Student: The target is bacterial TsaE, the tRNA threonylcarbamoyladenosine biosynthesis protein: MRKTTSTEATKKLGQTLAPYLHEGDVVVLSGDLGAGKTQFVQGVAAGLGITDDVVSPTFNIVIEYSSGSVPLYHFDLYRLEDASELEDVGYYDLVEGDGVAFLEWGEKFPEELPYGYLDVSITVSDDGSRVVRVHSVGDRARQLLCVWSNDSRSHLVKTSSKLN

The starting nanobody is: EVQLVESGGGLVQTGDSLRLSCAASGSSVRLDDVAWFRQAPGKQRELVARVIGGIYIDYADFAKVRFTISRDTAKQTVYLQMSSLRPEDTAVYYCAVGIGINTYWGQGTQVTVSS

Modelled complex:
């Protein structure tokens, strides 16, 4: 868990994850509209050396970035109403592909998530700050969370005996 | 198939107000996911304001105080009320409507703000 009080802090948190990402990693971004999911992805993209402007994909559904050290596939699944539409937007090809996939609203289709992923939840507190909670699903994601949370730049704090 | 027609642009003075309209035509258009974008010469298209899920409203920083997005579902129309216009607001303004996985764009309306 970590609390962030600015857009820059949320971006910086995302940037700290980038060195540990490998081809095939999947990150599900959950939490309130406007909480900072896209800003988190902007930070990751900067850490991967992506030179493109990273924008919210709500109206594109998916945006692919290839200018960095690993391809980044940025999805926003908010407007999808049925899991069958995932094929229409190339979901399986990209999620199972050679890059890292970031799935805003990925929790909408829980049965379509891969067996391994990192769940990053961003919620807005009453004072306007954000609470970022991270959970891992599967062995690779558990290893990823372990190395990321041990990076002092992340400022992630264990919040219970069940950090995973 | 959905067609979007923006209107209400034009030449105005610094400090003026304008209301842009975006009329949607076609079968069964819900205006739950709508946005205004703008593109100034030599710049990339940028978000101005959006409505997501019919309830969440988000504005670019430059628009938060001066611009208001709204909708009239009965008229199938999306609006952008712009106030306190500045020369840097000069751009082509585009309406976007999301329906399922498809996004429809208007052809744009020019707004020019003179000093």
């Amino acid at each position: 868990m970590r609390k962030t009080t600015s857009t820059e802090a949320t971006k910086k948190l995302g940037q700290t994850l980038a060195p540990y990402l490998h081809e095939g990693d999947v990150v599900v971004l959950s939490g309130d509209l406007g909480a900072g999911k896209t800003q988190f992805v902007q930070g990751v993209a900067a850490g991967l050396g992506i030179t493109d402007d990273v924008v919210s994909p709500t109206f594109n559904i998916v945006i692919e970035y290839s200018s960095g050290s690993v391809p980044l596939y940025h999805f926003d699944l908010y407007r999808l109403e049925d899991a069958s539409e995932l094929e229409d937007v190339g979901y399986y090809d990209l999620v199972e592909g050679d890059g890292v996939a970031f799935l805003e609203w990925g929790e909408k289709f829980p049965e379509e998530l891969p067996y391994g992923y990192l769940d990053v939840s961003i919620t807005v507190s009453d004072d306007g700050s954000r609470v970022v909670r991270v959970h891992s699903v599967g062995d690779r994601a558990r290893q990823l969370l372990c190395v990321w949370s041990n990076d002092s730049r992340s400022h992630l704090v264990k919040t219970s005996s069940k950090l995973n | 198939e959905v067609q979007l027609v923006e209107s209400g642009g034009g030449l105005v003075q610094t400090g003026d107000s304008l209301r842009l309209s975006c009329a949607a035509s076609g079968s069964s258009v819900r205006l739950d996911d709508v946005a205004w974008f703008r593109q100034a010469p030599g710049k990339q298209r940028e978000l101005v304001a959006r409505v997501i899920g019919g309830i969440y409203i988000d504005y670019a920083d430059f628009a938060k105080v001066r611009f208001t997005i709204s909708r009239d579902t009965a008229k199938q129309t999306v609006y952008l009320q712009m106030s306190s216009l500045r020369p840097e607001d000069t751009a082509v303004y585009y309406c976007a409507v999301g329906i399922g996985i498809n996004t429809y764009w208007g052809q744009g309306t020019q707004v020019t703000v003179s000093s």

Tutor: Every structure and outcome here is computed, with no affinity measurement behind it.

Student: Numbering each chain sequentially, I'm tempted to drop the binder's D33E from the panel. Would I miss a better binder?

Tutor: No, predicted binding is about the same. The start has no reliable pose. E33, in CDR1, rests against the target's F59 and R79, but brings no clear advantage, so the start remains our reference, the best so far.

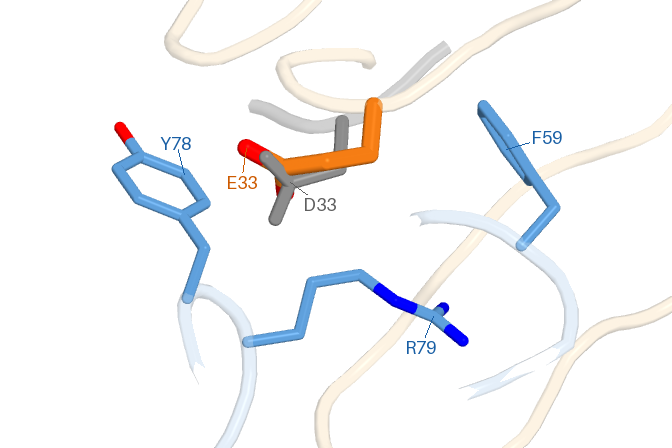
D33E beside target F59, Y78 and R79, with the old side chain gray, the new orange and the target blue. In every panel, a dashed line is a polar contact in that particular model; the text goes by what most predictions agree on, which may be fewer bonds.

Student: Give a verdict on T103P in CDR3: tighter, looser or the same?

Tutor: Looser, by prediction. Neither version docks convincingly, so contacts cannot explain it. T103 stays.

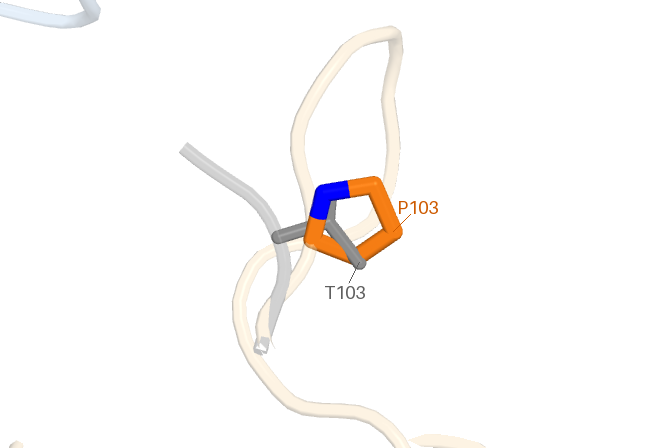
T103P, with no target residue near enough to draw.

Student: Say we engineer G100R into CDR3. Gain, loss or no real change?

Tutor: A predicted gain, and a defined pose appears. R100 forms salt bridges with the target's E81 and E85, and its backbone hydrogen-bonds to R79. A long, positive side chain plausibly suits that acidic patch. This becomes the reference.

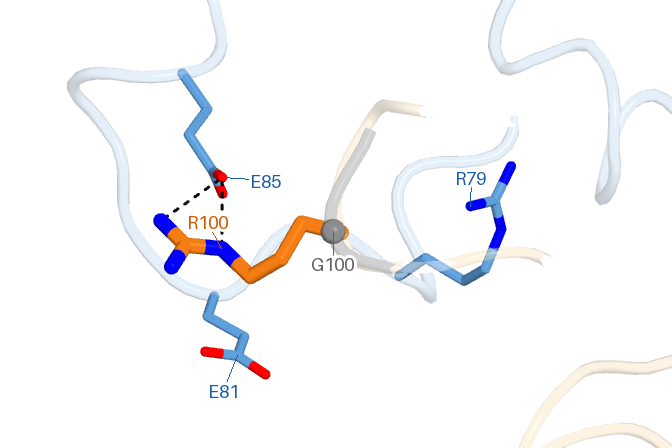
G100R with target R79, E81 and E85.

Student: Would skipping T103N cost me a better binder?

Tutor: No, modelled binding falls sharply. T103 lies against the target's F59 and hydrogen-bonds to its backbone and to R79. Asparagine is also polar, but here it leaves no dependable pose, so we keep threonine.

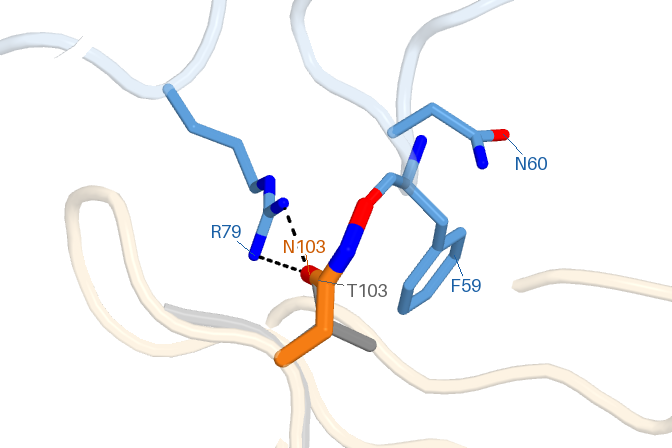
T103N with target F59, N60 and R79.

Student: What is the verdict on R50F and I52V in CDR2, together with T103N?

Tutor: Much tighter, as modelled, and all three enter the reference. R50 hydrogen-bonds to the target's S56, whereas F50 packs against S56, T58 and F59. V52 keeps isoleucine's contacts with T58, F59 and Y78, trading L33 for R79. N103 now touches F59 and hydrogen-bonds to R79. Elsewhere, the binder's D33 gains a salt bridge to R79, while R100 loses E81. This step cannot apportion credit, but it shows that asparagine's effect depends on its surroundings.

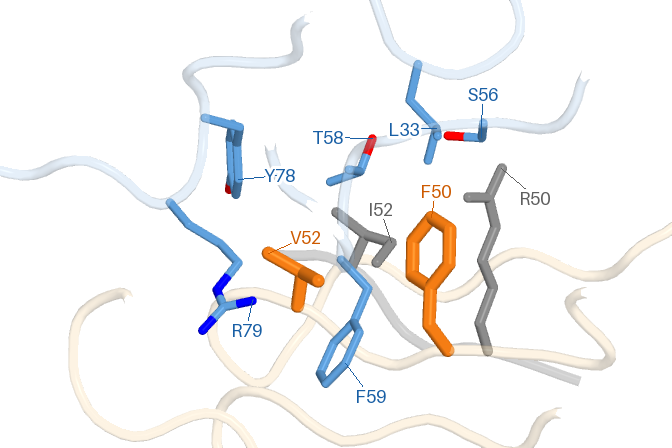
I52V and R50F with target L33, S56, T58, F59, Y78 and R79.

Student: Suppose we make F50R alone. Gain or loss?

Tutor: A large predicted loss. The ring's packing on the target's S56, T58 and F59 goes, and no reliable pose remains. This isolates F50 as important alongside V52 and N103, probably because a flat, nonpolar ring covers that loop better than flexible, charged arginine. F50 stays.

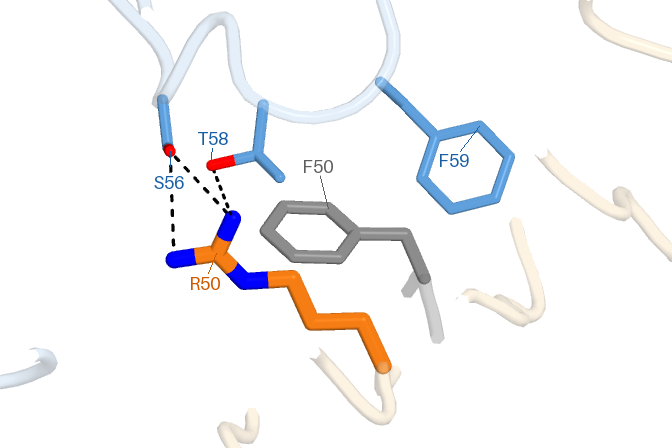
F50R with target S56, T58 and F59.

Student: If I leave out F50Y, do I miss an improvement?

Tutor: No, computed binding declines. Tyrosine keeps the same packing and adds a hydrogen bond to the target's S56, but the binder's Y56 loses touch with T58. Accommodating the hydroxyl may disturb the fit more than the bond repays. We keep phenylalanine.

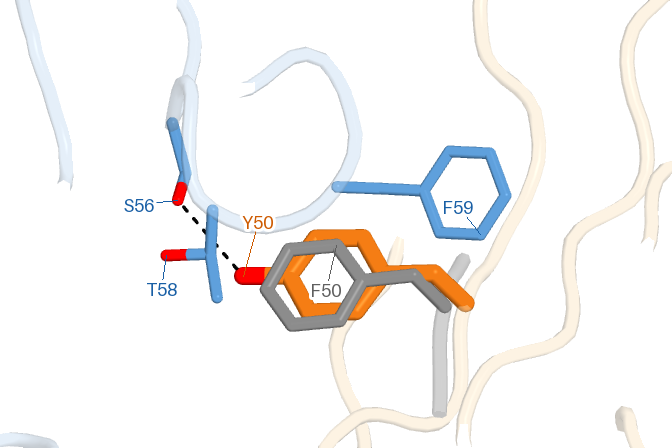
F50Y with target S56, T58 and F59.

Student: Tighter, looser or the same for D33Q, A96I and N103F together?

Tutor: Far looser in the prediction, with a different pose. In the reference, D33, N103 and CDR3's A96 all touch the target's F59, and D33 and N103 also bond with R79. Now Q33 hydrogen-bonds to the backbone of P19 and L21, F103 lies against Y20, Q143 and V147, and I96 has no lasting partner. Lost charge or added bulk could be responsible. None is kept.

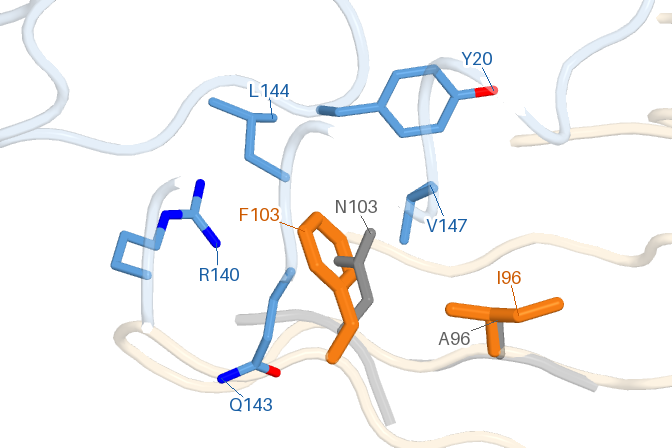
N103F and A96I with target Y20, R140, Q143, L144 and V147.

Student: Say we put G53K into CDR2. What changes?

Tutor: Predicted binding improves, giving a new reference. Glycine makes no steady contact, while lysine lies along the target's Y78 and R79 and hydrogen-bonds to the backbone of Y78. Those additions apparently outweigh having the target's positive K108 nearby.

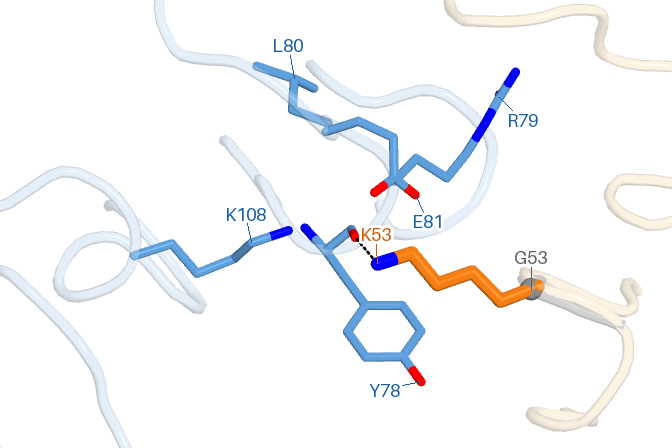
G53K with target Y78, R79, L80, E81 and K108.

Student: Can I drop N103D without missing anything?

Tutor: Yes, it is expected to bind far more weakly. An acid might seem a natural partner for the target's R79, yet D103 holds neither R79 nor F59. The pose shifts, and the binder's I101 loses V89. Perhaps a charge is costly to bury beside the F59 ring. N103 stays.

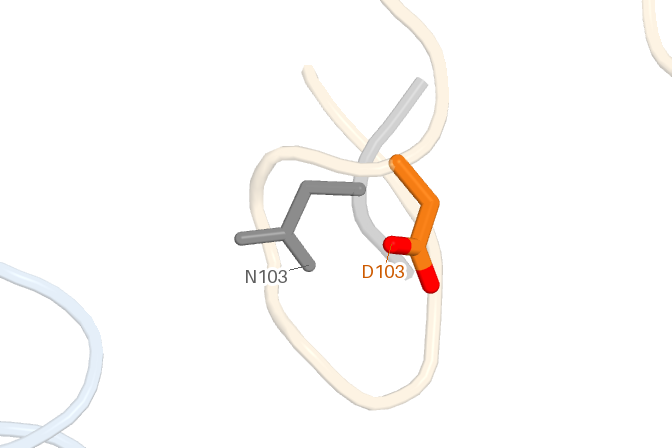
N103D, with no target residue within drawing range.

Student: Your verdict on K53P?

Tutor: Much looser, as computed, with no trustworthy pose. Lysine's hold on the target's Y78 and R79 is gone. Since glycine supports a pose without those contacts, proline's rigid backbone probably also distorts CDR2. We retain K53.

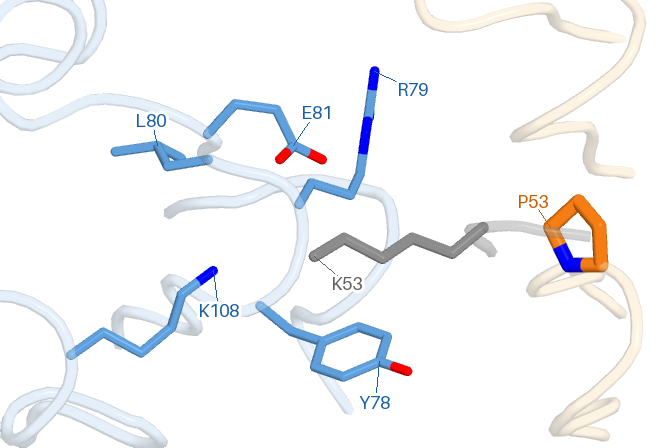
K53P with target Y78, R79, L80, E81 and K108.

Student: And if we engineer G98D into CDR3?

Tutor: A large modelled loss. G98 only grazes the target's F59 and R79, yet with aspartate the nanobody finds no settled pose. There may be no room for a side chain, or the loop may need glycine's flexibility. G98 stays.

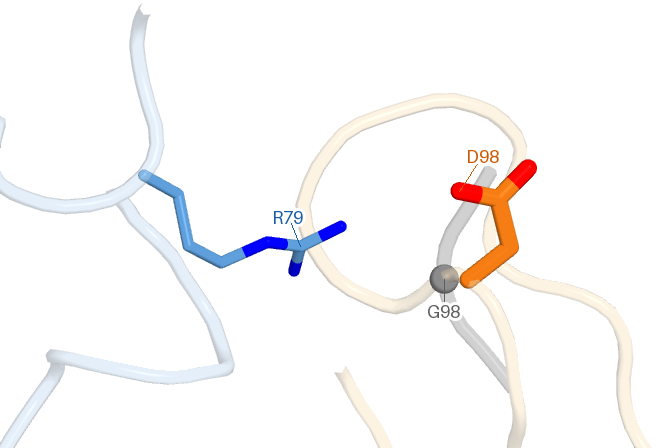
G98D with target R79.

Student: Would discarding the combination of K53G, Y56L and N103A lose me a better binder?

Tutor: No, predicted binding drops steeply. G53 gives up the target's Y78 and R79. In CDR2, Y56 spans L33, T58 and Y78, but leucine reaches only L33. A103 still touches F59 but loses the hydrogen bond to R79. The earlier G53K step suggests that removing lysine contributes, though the shares are unknown. The reference stands.

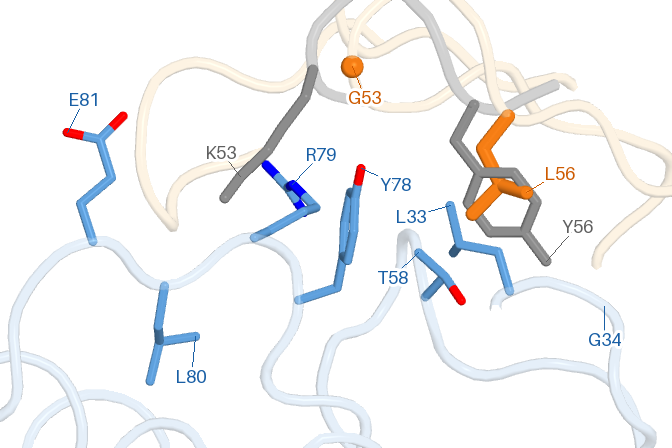
Y56L and K53G with target L33, G34, T58, Y78, R79, L80 and E81.

Student: Is D58S in CDR2 tighter, looser or the same?

Tutor: About the same, by prediction. Aspartate just brushes the target's S56 and serine makes no steady contact, so little seems to be at stake. We stay with D58.

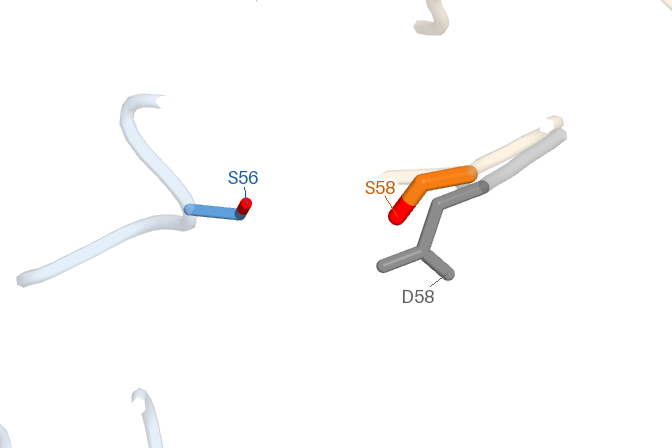
D58S with target S56.

Student: Say we combine D33E with I99Y and I101K in CDR3. Gain, loss or no change?

Tutor: A large predicted loss, so none is adopted. E33 still touches the target's R79 but loses the salt bridge and F59. Position 99 only skims R79 either way. I101 nestles among I61, L80, E85, D88 and V89; lysine forms a salt bridge with D88 but abandons the hydrophobic I61, L80 and V89. That looks like a poor exchange, though no mutation is isolated here.

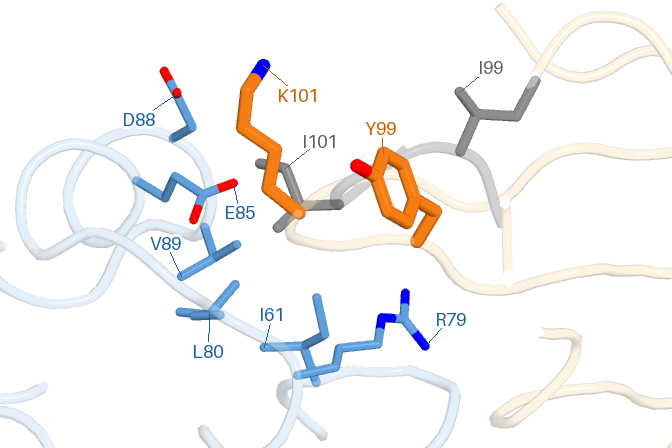
I101K and I99Y with target I61, R79, L80, E85, D88 and V89.

Student: Which design comes out best overall?

Tutor: The one carrying R50F, I52V, G53K, G100R and T103N. It is predicted to bind far better than the start, with moderate confidence in the interface: EVQLVESGGGLVQTGDSLRLSCAASGSSVRLDDVAWFRQAPGKQRELVAFVVKGIYIDYADFAKVRFTISRDTAKQTVYLQMSSLRPEDTAVYYCAVGIRINNYWGQGTQVTVSS

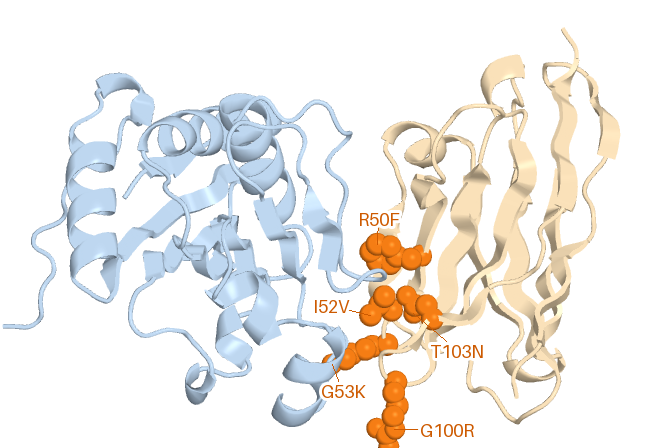
The final complex, target pale blue and binder pale orange, with side chains that differ from the start as orange spheres.

Student: So what does this target want from a binder?

Tutor: The predictions favor surrounding the target's F59 with nonpolar side chains: the binder's F50 and V52, with A35, F37 and A96. They favor polar partners for the target's R79, supplied by D33, the neutral N103 and the backbone of R100. Lysine at 53 helps along the target's Y78, and arginine at 100 helps when introduced, although its salt bridges do not persist. The binder's Y56 covers L33, T58 and Y78, and I101 fills the patch around I61, L80 and V89, but both are changed only in combinations.

In this setting, the predictions disfavor arginine or tyrosine at 50, proline at 53, and aspartate at 98 or 103. They also caution against trading a snug fit for an extra hydrogen bond or salt bridge.